# Side-chain swaps in a nanobody against thioredoxin

The target was thioredoxin from Betaproteobacteria.

Target sequence: MPPSPRPFSVICLCAEWCPTCREYQFVFRQVGQAFPNLRFRWLDIEIDTEAVGDLDIENFPTLLIHRESSVLFYGVMRPMTENLVRLLEHISGFSTAECHDYIRASSMHRQWQTSPEIRHLVELISRDDK

Starting nanobody, numbered sequentially along the chain: QVQLQESGGGLVQAGGSLRLSCAASGSIPSNSVFGWYRQAPGKEREFVAGISSAGLAAYADSVKGRFTISRDNAKNTVYLQMNSLKPEDTAVYYCAVGIYDRTKYGLYIIDGNEYWGQGTQVTVSS

All structures and binding changes here were computed predictions, not measurements.

## Mutant 1: Y100→K + T103→I + Y105→V

In the binder's CDR3, Y100 lay against target R29, and T103 hydrogen-bonded to target R41 and D128. Binder Y105 hydrogen-bonded to target R41 and E50 and packed against E50, A51, L124, I125 and D128.

This mutant was predicted to bind far worse than the starting design, which remained the template, the base for further swaps. No reliable pose emerged. Losing aromatic rings and hydroxyls together may have been costly, but no single swap could be blamed.

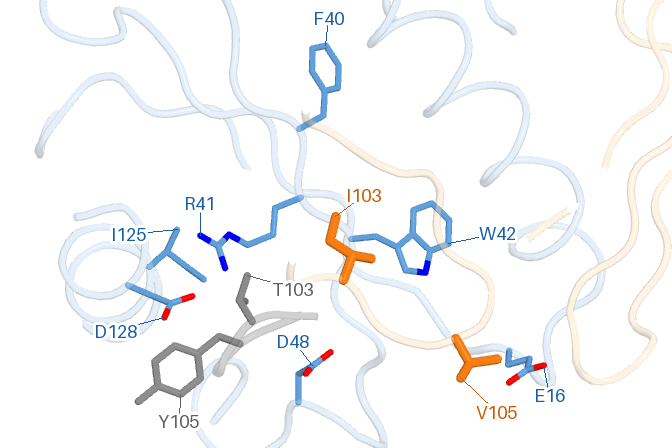
Y105→V and T103→I laid onto the starting pose near target R41, D48, I125 and D128, with old side chains gray, new ones orange and target residues blue. Throughout, dashed lines are the polar contacts of just the one model drawn; some don't hold up in repeat predictions, and the text doesn't count them.

## Mutant 2: Y100→W

Binder Y100 rested on R29, in a target helix. The computed verdict on tryptophan was a gain in affinity, and this mutant became the template.

W100 kept the R29 contact, reached target W42 and hydrogen-bonded to target Q25. The larger ring probably bridged helix and strand better while still offering a hydrogen-bond donor.

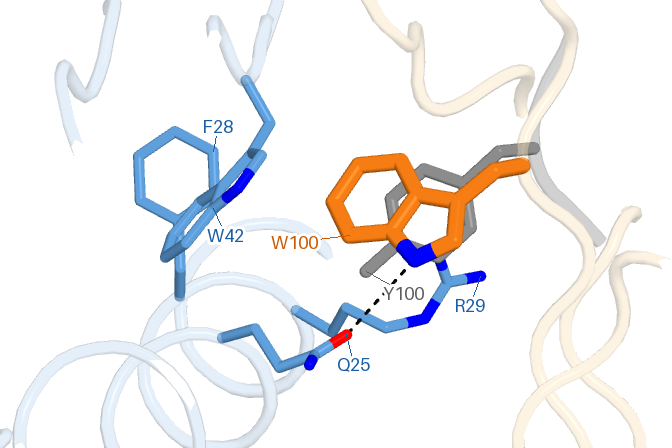
Y100→W beside target Q25, F28, R29 and W42.

## Mutant 3: E114→I

E114, in CDR3, formed a salt bridge with target R29 and both hydrogen-bonded to and packed against target Q33. With isoleucine, predicted affinity fell far below the template's.

The complex could not be modelled with confidence. Isoleucine offers neither charge nor side-chain hydrogen bonding, which probably suited these polar partners poorly.

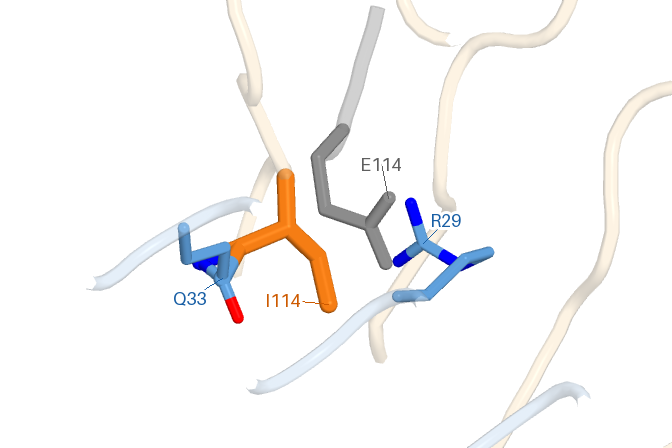
E114→I beside target R29 and Q33.

## Mutant 4: V33→L

V33, in CDR1, leaned on target F26. Introduced into the template, leucine produced a large predicted gain in binding and was carried forward alongside W100.

L33 touched target Q25 as well as F26, and binder W100 now also met target F28. Leucine's extra reach probably let it fit more closely against the helix.

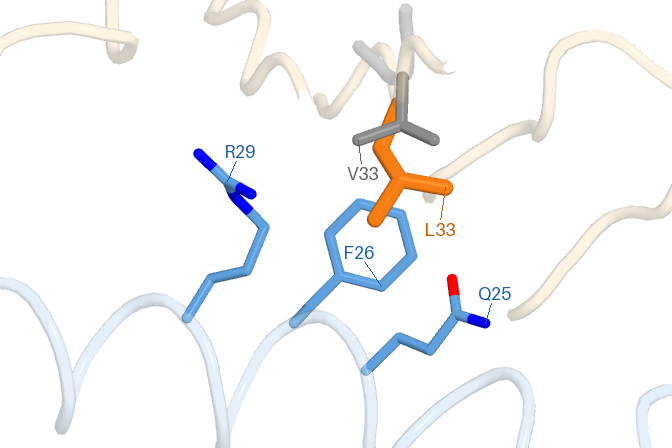
V33→L beside target Q25, F26 and R29.

## Mutant 5: E114→I

In the current template, binder E114 still paired with target R29. Isoleucine sharply impaired predicted binding here too, and the template stood.

This time there was a usable pose, with I114 against target R29 and Q33, and binder Y37 and R45 making new contacts around target F26 and Q30. These apparently did not compensate for removing a negative charge beside the arginine.

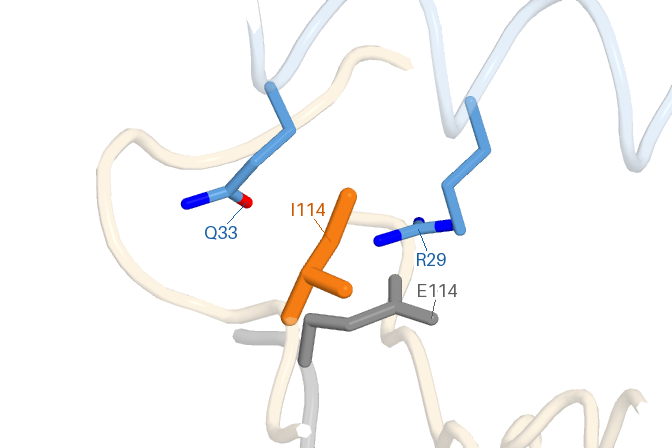
E114→I near target R29 and Q33.

## Mutant 6: G50→L + G98→T + D111→G

Binder G50 in CDR2, and G98 and D111 in CDR3, only grazed target F26, R29 and Q33, respectively. The mutant was a much worse predicted binder than the template and was dropped.

L50 made little contact, T98 packed against target R29, and G111 formed a backbone hydrogen bond with target L38. However, binder L33 lost target Q25, and binder A58 and K64 lost target E23. Filling the glycine sites may have disturbed the fit along the helix, though the swaps were not tested separately.

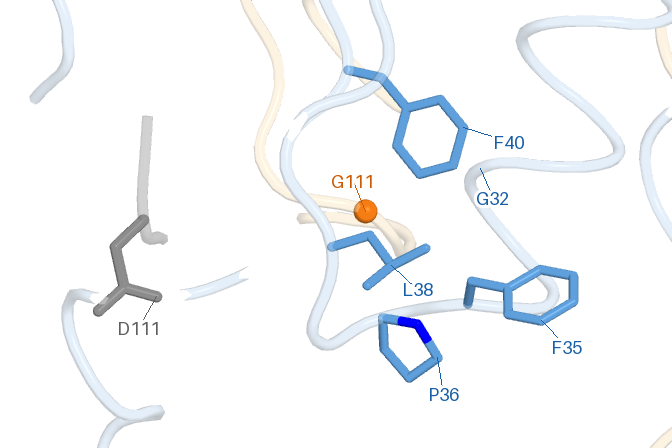
D111→G near target G32, P36, L38 and F40, with the old binder laid onto the new pose.

## Mutant 7: T103→N

Binder T103 hydrogen-bonded to target R41 and D128. For asparagine, the prediction was a large loss in affinity, so threonine stayed.

N103 scarcely reached either partner, the pose shifted, and the salt bridge between binder K64 and target E23 disappeared. Polarity alone seemed insufficient: the exact placement of threonine's hydroxyl probably mattered.

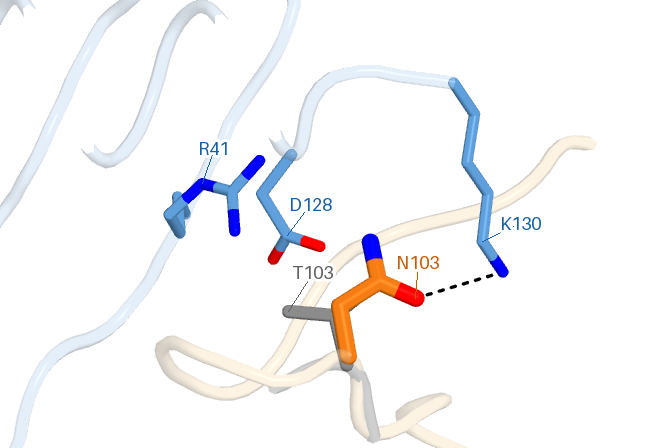
T103→N beside target R41, D128 and K130.

## Mutant 8: Y105→L

Binder Y105 sat against target E50, A51, L124 and D128, hydrogen-bonding to E50 and, through the backbone, to R41. Leucine greatly lowered computed affinity relative to the template and was not kept.

L105 preserved the R41 bond and most of the packing, and touched target I125, but lost E50 entirely. The site probably needed a polar tip as well as hydrophobic bulk.

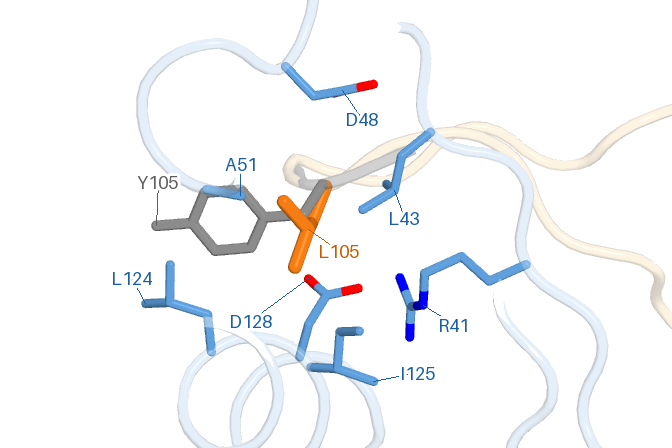
Y105→L among target R41, A51, L124, I125 and D128.

## Mutant 9: L56→P

L56, in CDR2, lay against target E16 and R22. Placing proline there produced a large loss in modelled binding, leaving the template unchanged.

P56 touched the same residues, so the contacts did not explain the result. Proline's restricted backbone may have strained the loop.

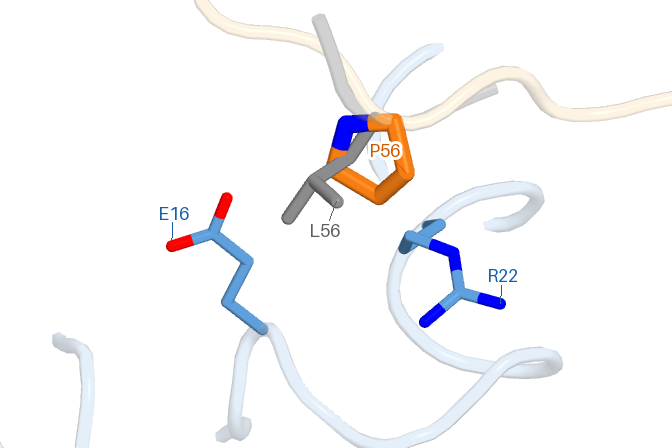
L56→P beside target E16 and R22.

## Mutant 10: N113→Y

N113, in CDR3, made only glancing contact with target R29. Tyrosine severely impaired predicted binding and was discarded.

No trustworthy pose was available to show why. A bulky ring may have crowded the helix or altered the shape of CDR3.

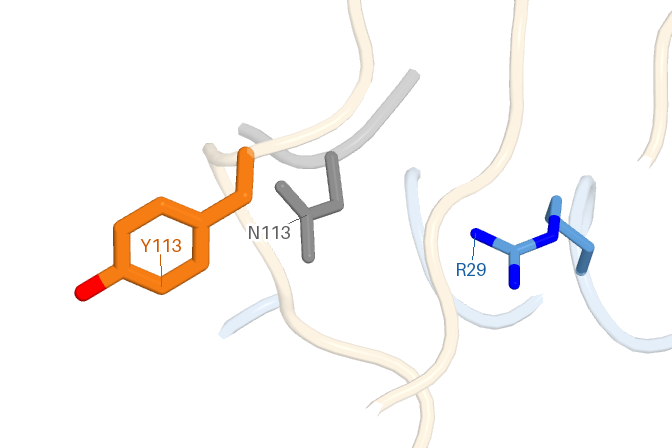
N113→Y beside target R29.

## Mutant 11: Y105→Q

Binder Y105 combined a hydrogen bond to target E50 with packing around target A51 and L124. The glutamine mutant was expected to bind far worse than the template, and tyrosine stayed.

Its pose was too uncertain to interpret. Since hydrophobic leucine and polar glutamine both fared badly, the site probably favored tyrosine's combination of ring and hydroxyl.

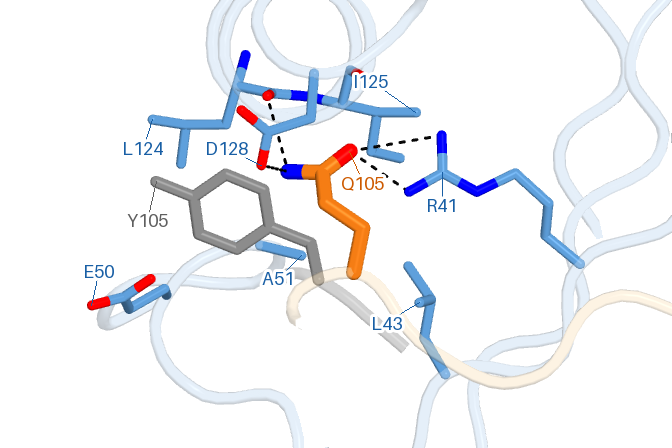
Y105→Q among target R41, E50, A51, L124 and D128.

## Mutant 12: F34→H

F34, in CDR1, only brushed target F26. The prediction for histidine was no real difference in affinity, and the template kept F34.

H34 was just as peripheral, and a new backbone hydrogen bond between binder R45 and target Q30 brought no evident benefit. This side chain probably contributed little to the interface.

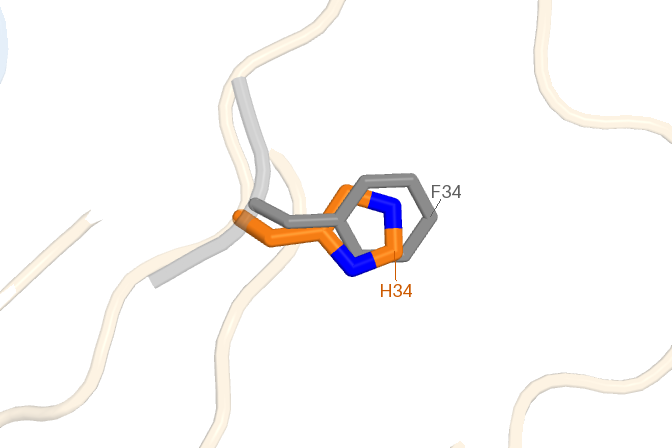
F34→H, with no target residue close enough to be drawn.

## Mutant 13: I109→P

I109, in CDR3, packed against target R29 and F40 and shared a backbone hydrogen bond with F40, on a target strand. With proline, predicted affinity dropped far below that of the template, which was retained.

P109 still touched F40 but lost the hydrogen bond and the R29 contact. Proline has no backbone NH, so it probably broke the strand-like pairing between CDR3 and the target.

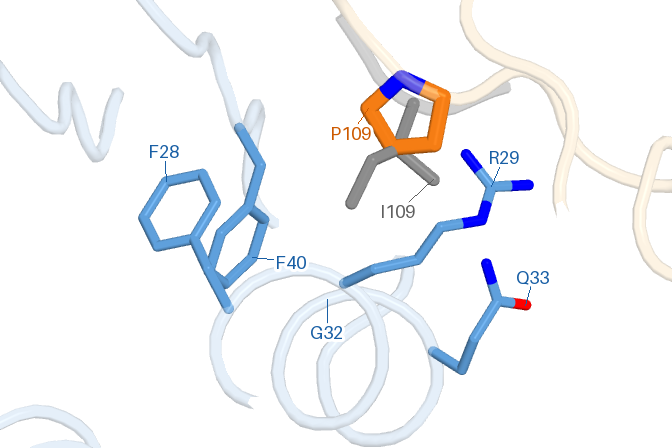
I109→P among target F28, R29, G32, Q33 and F40.

## Mutant 14: D111→S

Binder D111 lay just within reach of target Q33. Introducing serine produced essentially no net change in predicted binding, so D111 remained.

S111 skimmed target Q33 and P36, while binder W100 and I109 added packing against target Q25 and F28, respectively. The negative charge at 111 appeared dispensable.

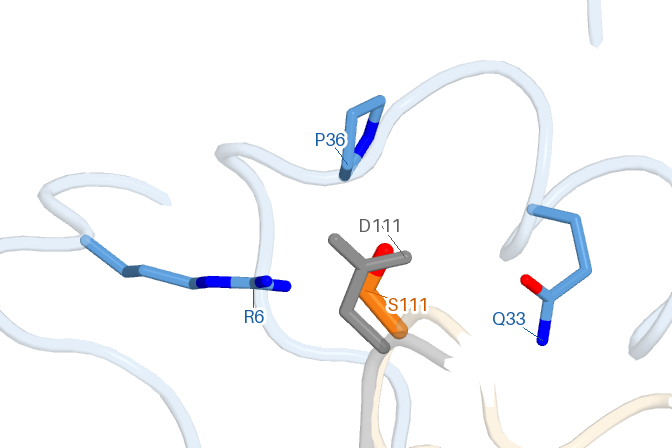
D111→S near target R6, Q33 and P36.

## Mutant 15: A54→R + G98→L + I109→V

A54, in CDR2, and G98, in CDR3, lightly touched target E16 and R29, respectively. Binder I109 packed against target R29 and F40 and bonded to the F40 backbone. Together, the swaps strongly impaired computed binding, and none was adopted.

R54 formed a salt bridge with E16 and L98 packed against R29, but V109 lost F40 altogether. As in mutant 6, bulk at 98 may have displaced CDR3, although no swap was isolated.

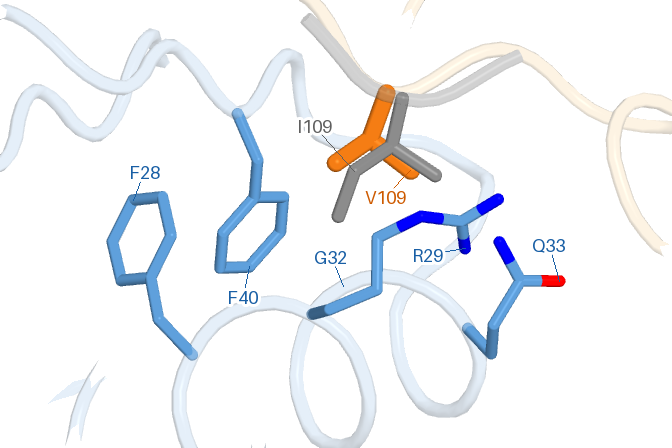
I109→V among target F28, R29, G32, Q33 and F40.

## Mutant 16: E114→S

Binder E114 was salt-bridged to target R29. The serine mutant was a far poorer predicted binder than the template and was set aside.

S114 hydrogen-bonded to target Q33 instead, while binder K64 lost target E23 and binder Y108 moved from target R41 to R39. With isoleucine also disfavored, glutamate's charge probably helped position this template.

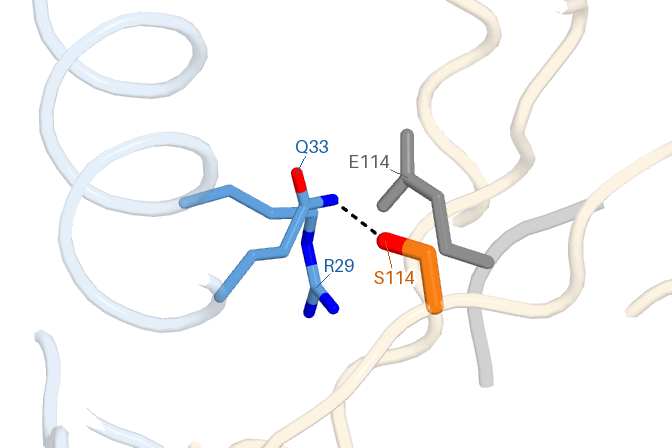
E114→S beside target R29 and Q33.

## Mutant 17: S52→N + Y108→D + I109→V

S52, in CDR2, grazed target E16. In CDR3, Y108 rested on target R41, and I109 packed against target R29 and F40, bonding to the F40 backbone. The combination gave a predicted gain in affinity and became the template.

N52 hydrogen-bonded to E16, and D108 formed salt bridges with target R39 and R41. V109 kept isoleucine's contacts and added target F28 and G32, so valine itself could support the backbone pairing lost in mutant 15. Binder E114 lost its salt bridge to R29, suggesting that this link was not always essential. Matching aspartate to the arginines plausibly helped, but credit could not be divided among the swaps.

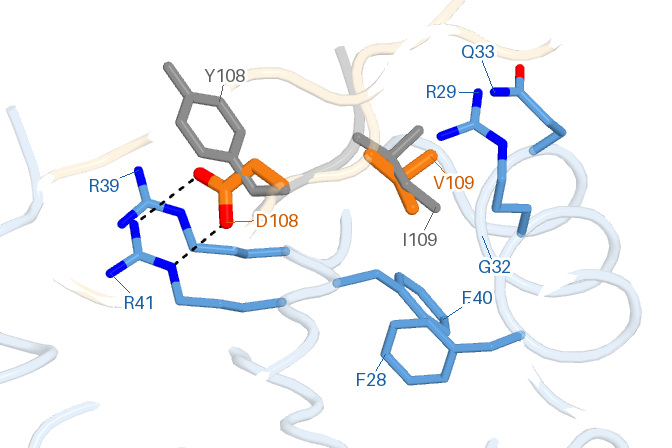
I109→V and Y108→D near target F28, G32, R39, F40 and R41.

## The resulting nanobody

Mutant 17 was the best design overall, carrying V33→L + S52→N + Y100→W + Y108→D + I109→V. It had a confidently modelled interface and was predicted to bind far better than the start.

Final sequence: QVQLQESGGGLVQAGGSLRLSCAASGSIPSNSLFGWYRQAPGKEREFVAGINSAGLAAYADSVKGRFTISRDNAKNTVYLQMNSLKPEDTAVYYCAVGIWDRTKYGLDVIDGNEYWGQGTQVTVSS

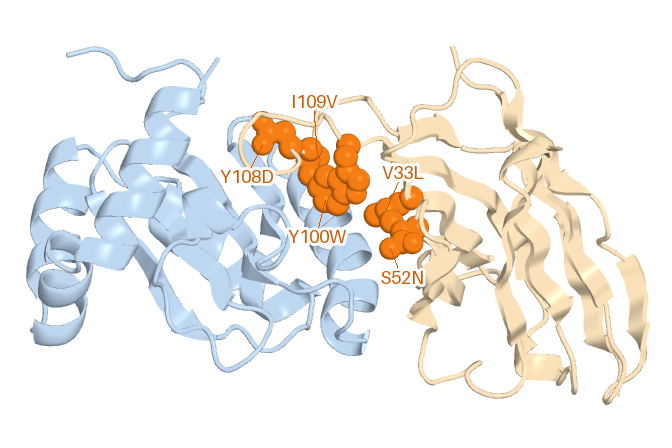
The whole final complex, with the target pale blue, the binder pale orange and side chains that differ from the start as orange spheres.

## What this target wants from a binder

The predictions favored a CDR3 running along the target's strand, with binder L107 and V109 bonding backbone to backbone with target W42 and F40. Nearby, they favored tyrosine at binder 105 for target E50 and the L124 patch, and threonine at 103 for target R41 and D128. Binder R102 paired with target D48.

Against the helix spanning target Q25 to R29, the preference was for larger hydrophobic side chains: leucine at binder 33 and tryptophan at 100. Binder L56 lay against target E16 and R22, and binder K64 paired with target E23. Aspartate at 108, facing target R39 and R41, and asparagine at 52, facing E16, were favored only as a set with V109.

The predictions argued against proline at binder 56 or 109, tyrosine at 113, asparagine at 103, and leucine or glutamine at 105. Glutamate outperformed isoleucine and serine at 114, although the final pose lacked its salt bridge. Enlarging G98 was suspect but never tested alone, while histidine at 34 and serine at 111 were tolerated without benefit.